# Mutating a nanobody against a putative pterin-4-alpha-carbinolamine dehydratase

Target, putative pterin-4-alpha-carbinolamine dehydratase: MVHKLTSEERKTRLERLPQWSAVPGRDAIQRSLRFADFNEAFGFMTRVAIKAQEMNHHPEWFNVYNRVDVTLSTHDADGLTERDIELALFIDAVAAHARPAS

Starting nanobody, numbered sequentially along the chain: QVQLQESGGGLVQPGGSLRLSCAASGFIFGYYYMYWVRQAPEKGLEWVSTIDYSGTSTYYKDSVKGRFTVSRDNAKNTLYLQMNSLKPEDAAQYYCAKGEFTDDGTGGLFESRGQGTQVTVSS

Predicted structure:
């Protein structure tokens, strides 16, 4: 049902995600975000968590204070799928409306 | 100030083993992915291994899978690379690198690295 993006599909989809970087050695993408404070970071995470549960597709993430690292990959496919792309685009939209660090 | 100090390199015969260490300071070590990269003469930097924040997930370049093992000790701020069954093509300057991903996706991967430690494999 959900299947791993081919190399060509991956290139095309990632053109829409210039703020995301490939994780060396893993078919995954990562973005590190910094917010004005913990409240902004947690608000971002809360909005992303609600969307992730709606999609039944959840990020790997790491949070300390105002920093959130988000890593996206589909474990069942052992790589990137359209679900990762959809969630990454949503994350970008939420981040654009949050107060950034400095 | 970020400081990374690699050690444990040396001269070894084909099939031999070496254990590299990387001492980290100037940042909270457990908050970052870490990498091993290498550079042979007249070649660019080549990714070797990736390890996540806790050391639970590890990833390897295909040519070293089964021979190299990356690990970390967050209590000691130290990254390790156990290299077994070394081959002449493994000879290189080995660097540890701190993960650097930025909001704009441009963070120079492997720009925060130490001075390296030399691994030489000779017959």
């Amino acid at each position: 049902m959900v299947h791993k993006l081919t190399s060509e599909e991956r290139k095309t989809r990632l053109e829409r995600l210039p703020q995301w970087s490939a994780v060396p050695g893993r078919d995954a993408i990562q973005r590190s975000l910094r917010f004005a404070d913990f409240n902004e970071a947690f608000g971002f995470m809360t909005r992303v968590a609600i969307k992730a549960q709606e999609m039944n597709h959840h990020p790997e993430w790491f949070n300390v204070y105002n920093r959130v690292d988000v890593t996206l990959s589909t474990h069942d496919a052992d790589g990137l799928t359209e679900r990762d792309i959809e969630l990454a685009l949503f994350i970008d939209a939420v981040a654009a409306h949050a107060r950034p660090a400095s | 100030q970020v400081q990374l100090q690699e050690s444990g390199g040396g001269l070894v015969q084909p099939g031999g083993s070496l254990r590299l260490s990387c001492a980290a300071s100037g940042f909270i070590f457990g908050y970052y992915y870490m990498y091993w990269v290498r550079q042979a003469p007249e070649k660019g930097l080549e990714w070797v291994s990736t390890i996540d924040y806790s050391g639970t997930s590890t990833y390897y370049k295909d040519s070293v899978k089964g021979r190299f093992t990356v690990s970390r000790d967050n209590a000691k701020n130290t990254l390790y690379l156990q290299m077994n069954s070394l081959k002449p093509e493994d000879a290189a300057q080995y660097y540890c690198a701190k993960g650097e991903f930025t909001d704009d996706g441009t963070g120079g991967l492997f720009e925060s690295r130490g001075q390296g430690t030399q691994v030489t494999v000779s017959s």

All structures and outcomes here come from structure prediction, not from laboratory measurement.

## Y32H/Y53F/F101Y

Y32H/Y53F/F101Y scores far below the starting nanobody, which remains the working design. Originally, binder Y32 hydrogen-bonds to target R67, Y53 rests on target F62 and hydrogen-bonds to D69, and F101 lies against target S21 and Q30. The mutant cannot be placed reliably, so its contacts offer no explanation.

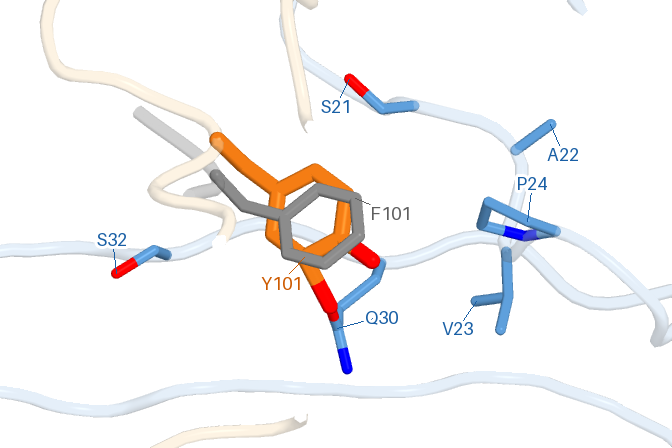
F101Y, with the old side chain in gray, the new one in orange, and target residues including S21, Q30 and S32 in blue. These views use one predicted model apiece and draw its polar contacts as dashes; only those that persist from model to model count as bonds in the text.

## I28T/G99H

I28T/G99H scores about level with the working design and is not kept. Binder position 28 makes no lasting contact as either residue, and H99 only grazes target Q30. Binder F101 gains contact with target D69, while Y59 loses target G25.

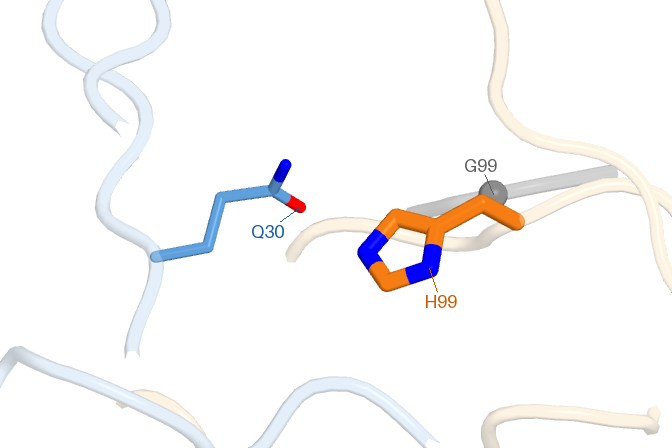
G99H beside target Q30.

## Y59F/F110D

The calculation disfavors Y59F/F110D. In CDR2, F59 keeps target R26 but loses G25. In CDR3, aspartate gives up the contact between F110 and target P24. A small charged group is probably a poor substitute for an aromatic ring against proline, though either mutation could be responsible.

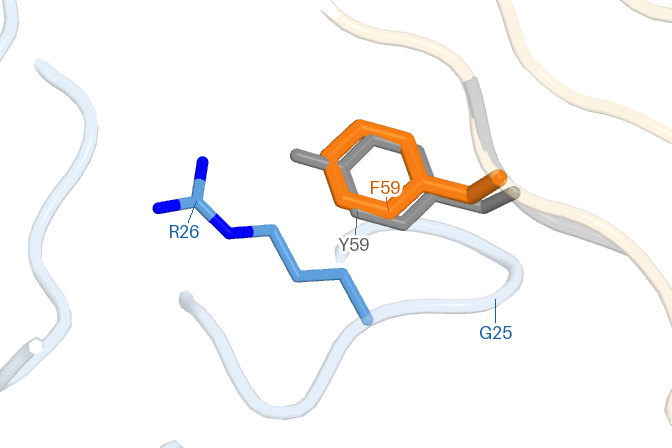
Y59F with target G25 and R26.

## Y31P/Y32E

Y31P/Y32E underperforms badly in silico. In CDR1, proline retains target F62 but loses V64 and the backbone hydrogen bond to R67. Binder E32 forms a salt bridge with target R67, yet also approaches the like-charged D69, which may offset the benefit. Binder Y53 also loses its hold on target F62 and D69.

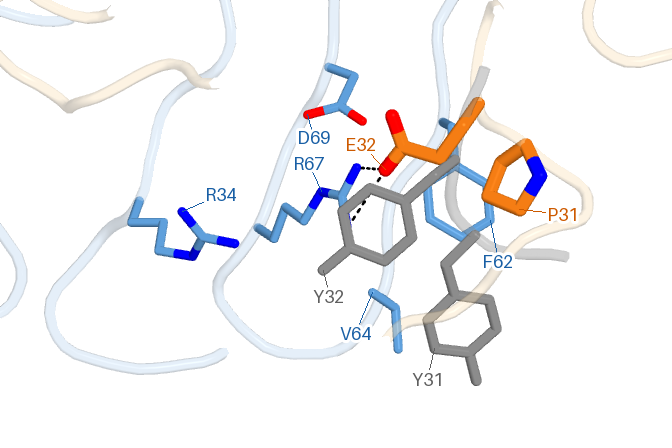
Y31P/Y32E near target F62, V64, R67 and D69.

## Y35L/Y53F/F101S

Y35L/Y53F/F101S is predicted to impair binding severely. It removes the binder rings that cover target P24 (Y35) and target S21 and Q30 (F101), along with the Y53 hydroxyl that bonds to target D69. No dependable complex emerges to show which loss matters most.

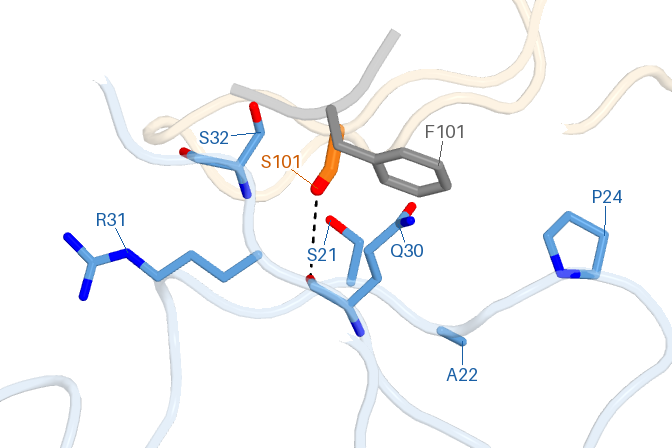
F101S with target S21, P24, Q30 and S32.

## D103N

D103N is computed to be roughly neutral and is set aside. Both side chains only skim the target around Q19, S32 and L33, suggesting that this CDR3 charge contributes little.

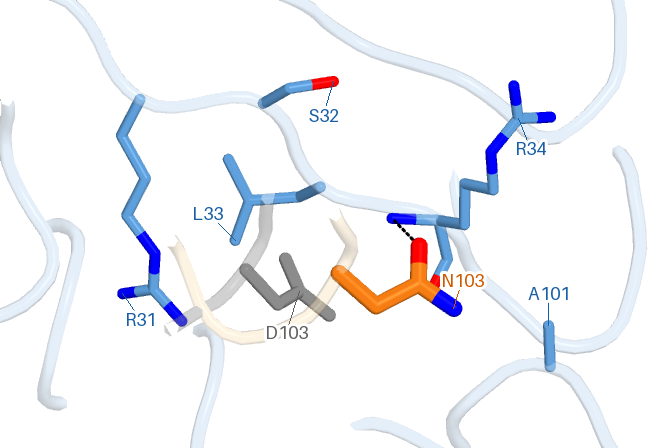
D103N near target R31, S32, L33 and R34.

## Y31G/Y53V/D103L

Y31G/Y53V/D103L is strongly disfavored by the calculation. Without the two tyrosines, the binder largely lets go of target F62, V64, R67 and D69. In a shifted pose, L103 finds target L14, S21 and A22, binder F101 trades target Q30 for P24, and F110 leaves that proline. The new leucine contacts apparently cannot compensate.

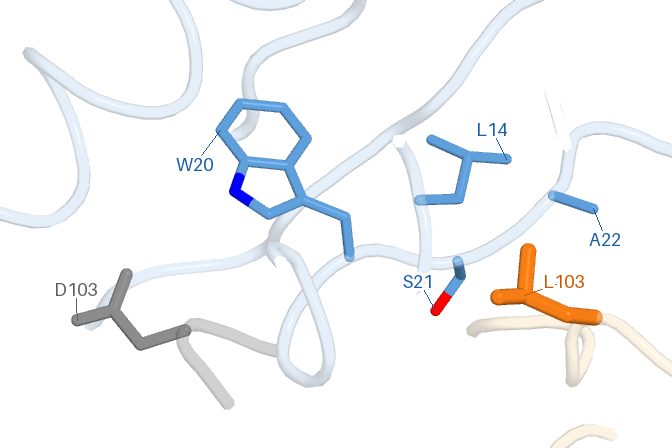
D103L near target L14, W20, S21 and A22, with the old binder overlaid on the new pose.

## D52N/G99Q/G107I

D52N/G99Q/G107I outperforms the starting nanobody in silico and becomes the working design. None of the replaced residues held a steady contact, and N52 still has none. The pose shifts: binder Q99 hydrogen-bonds to target Q30, while I107 lies against target S21 and Q30 and makes a backbone hydrogen bond to S21.

Nearby, binder G105 pairs backbone to backbone with target S32, T106 meets target Q19, and F101 reaches target D69, although Y59 loses target G25. Broader CDR3 engagement plausibly explains the gain, but no single mutation can be credited.

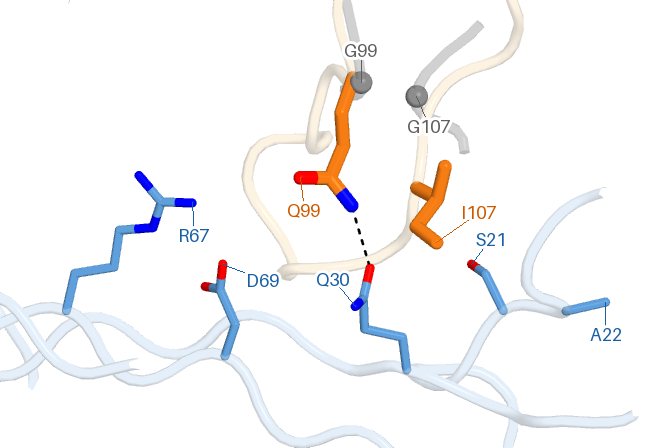
G107I and G99Q near target S21, A22 and Q30, with the old binder overlaid on the new pose.

## Y53A/F101Y/F110M

Y53A/F101Y/F110M scores far below the new working design. Beforehand, binder Y53 engages target F62 and D69, F101 covers target Q30, S32 and D69, and F110 sits on target P24. With all three aromatics altered, the predicted placement is too uncertain to interpret.

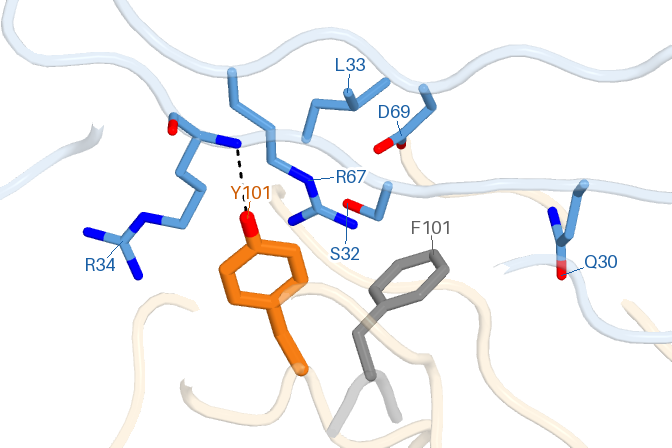
F101Y among target Q30, S32, R67 and D69.

## Y33L/G105D

Y33L/G105D is computed to be highly unfavorable. Binder Y33 leans on target V23, whereas leucine merely brushes Q30. Binder D105 loses the backbone pairing with target S32, and T106 and I107 detach from target Q19 and S21. Glycine may permit a CDR3 conformation that supports all these contacts.

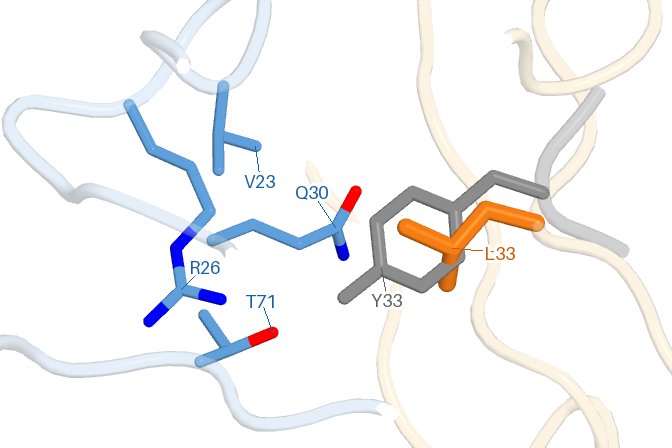
Y33L with target V23, R26, Q30 and T71.

## T56S/L109Y

T56S/L109Y is predicted to improve binding, and both mutations are carried forward. Binder position 56 has no stable contact either way. L109 also has none in the working design, but tyrosine lies against target A22 and P24 and hydrogen-bonds to the A22 backbone. A ring with a polar tip seems well suited to this loop, though it is not tested alone.

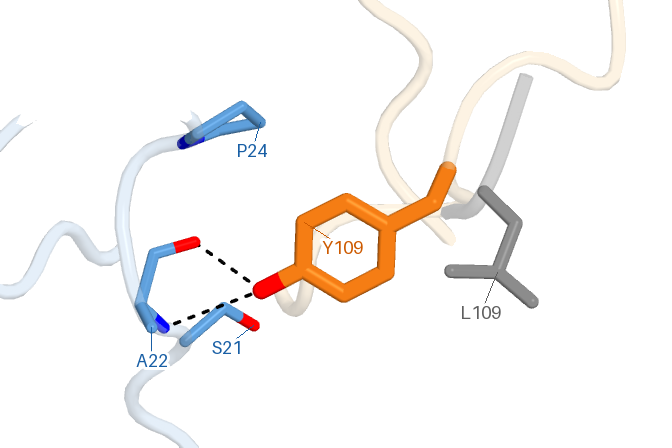
L109Y beside target S21, A22 and P24.

## G108K

G108K is favored by the calculation and joins the working design. Neither glycine nor lysine at this CDR3 position touches the target consistently. Binder Y33 loses its packing against target V23, as does Y109 against target A22. The contacts do not explain the gain.

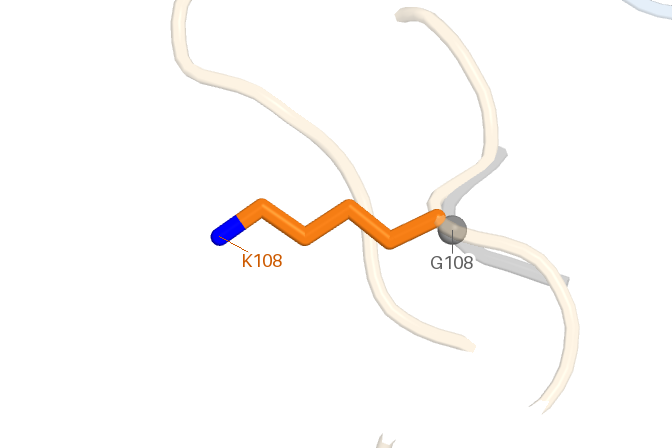
G108K, with no target residue near enough to draw.

## Y31F/G105P

Y31F/G105P falls far short of the working design in silico. Binder F31 preserves the tyrosine's contacts with target F62, V64 and R67. P105, which lacks a backbone NH, loses the pairing with target S32. Binder T106 also leaves target Q19, and I107 loses its hydrogen bond to target S21. The resemblance to Y33L/G105D points toward position 105, without isolating it.

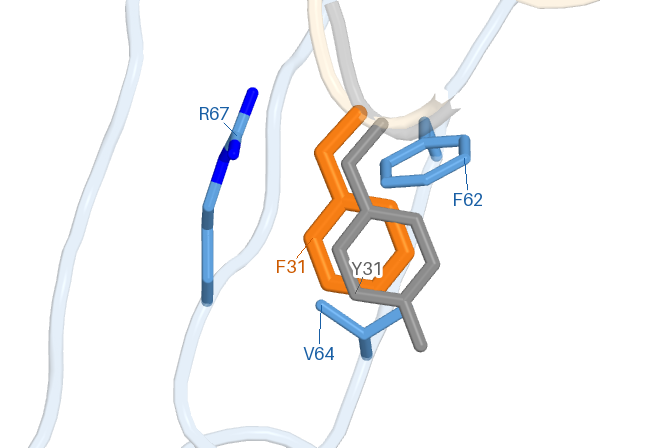
Y31F with target F62, V64 and R67.

## T50K/D104I/T106L

The calculation strongly disfavors T50K/D104I/T106L. In the working design, T50 hydrogen-bonds to the backbone of target P24, T106 contacts target Q19, and D104 sits at the fringe of the interface. A long lysine may not fit where threonine does, but the mutant yields no trustworthy pose to check this.

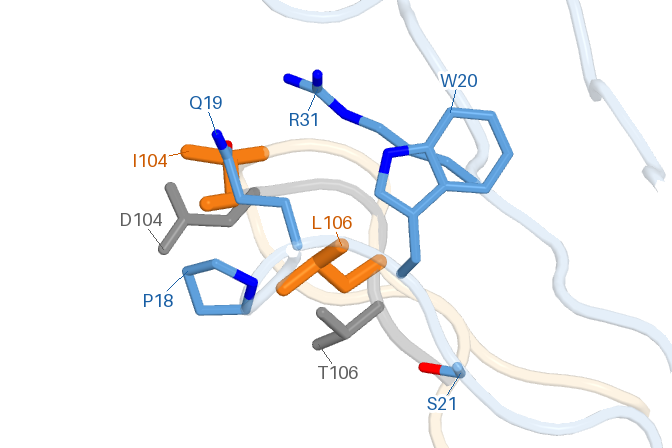
T106L and D104I near target P18, Q19, W20 and R31, with the mutant overlaid on the earlier design's pose.

## Y53P/I107G/Y109P

Y53P/I107G/Y109P is predicted to impair binding greatly. Binder P53 abandons target F62 and D69, G107 releases target S21, and P109 loses the bond to target A22 and scarcely reaches P24. The binder shifts, and its Y31 loses target V64 and the bond to R67. New hydrogen bonds from binder Y32 and Y33 to target R67 and R26, respectively, appear insufficient.

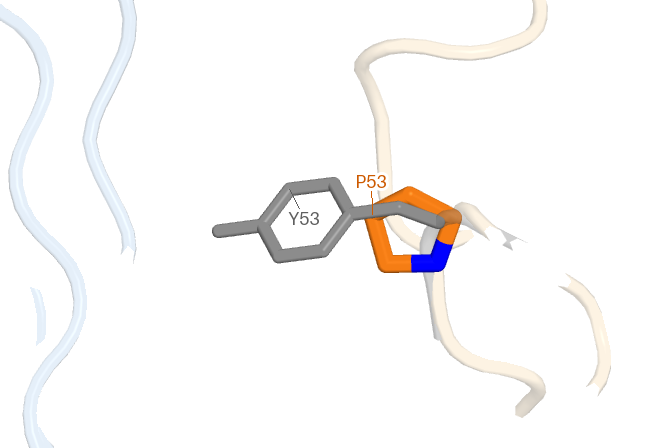
Y53P, with the old binder overlaid on the new pose and no target residue near enough to draw.

## Y53F/F101A

Y53F/F101A scores far below the working design. Binder F53 still rests on target F62 but, lacking the hydroxyl, no longer engages D69. Binder A101 also loses target D69 and only grazes S32. Binder Q99 drops its bond to target Q30, and I107 moves its packing from target S21 to Q30 and R31. Losing both partners of D69 is a plausible cause.

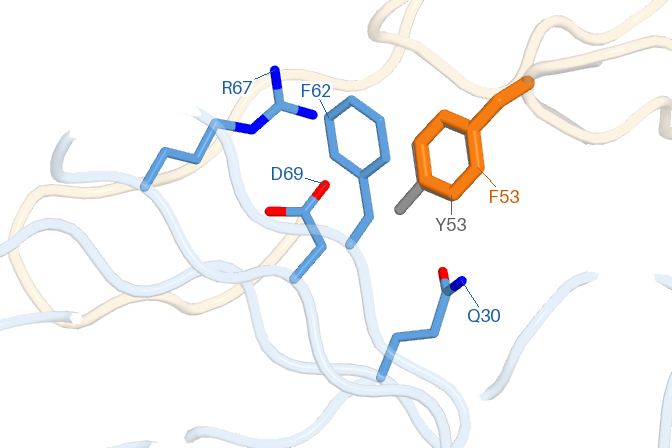
Y53F with target Q30, F62, R67 and D69.

## D52N/T56S/G99Q/G107I/G108K/L109Y

The best design overall carries these six mutations. It scores far above the starting nanobody, and its interface is predicted with confidence.

Final sequence: QVQLQESGGGLVQPGGSLRLSCAASGFIFGYYYMYWVRQAPEKGLEWVSTINYSGSSTYYKDSVKGRFTVSRDNAKNTLYLQMNSLKPEDAAQYYCAKQEFTDDGTIKYFESRGQGTQVTVSS

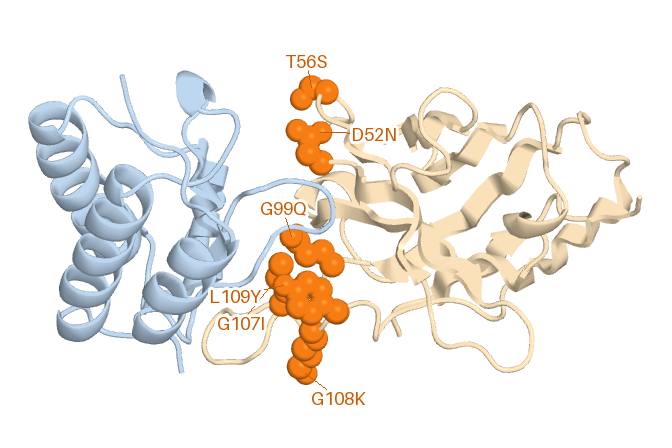
The final complex, with the target in pale blue, the binder in pale orange and the mutated side chains as orange spheres.

## What the target wants from a binder

The predictions favor aromatic side chains against the target's strands: binder Y31 on target F62 and V64, Y32 on target R67, and F101 on target S32 and D69. Tyrosine seems to suit binder position 53, offering a ring to target F62 and a hydroxyl to D69.

They also favor aromatics around the target's P24 loop, supplied by binder Y35, W47, Y59, Y109 and F110, with T50 and Y109 hydrogen-bonding to the loop's backbone.

In CDR3, the preferred design has a polar Q99 for target Q30, glycine at 105 for backbone pairing with target S32, T106 against target Q19, and a branched I107 against target S21. Binder K108 is favored for reasons the contacts leave open.

The calculations argue against shrinking the interface aromatics, replacing G105, or placing acidic residues near target D69 or P24. These warnings come from combined mutations, so each position's share remains an inference.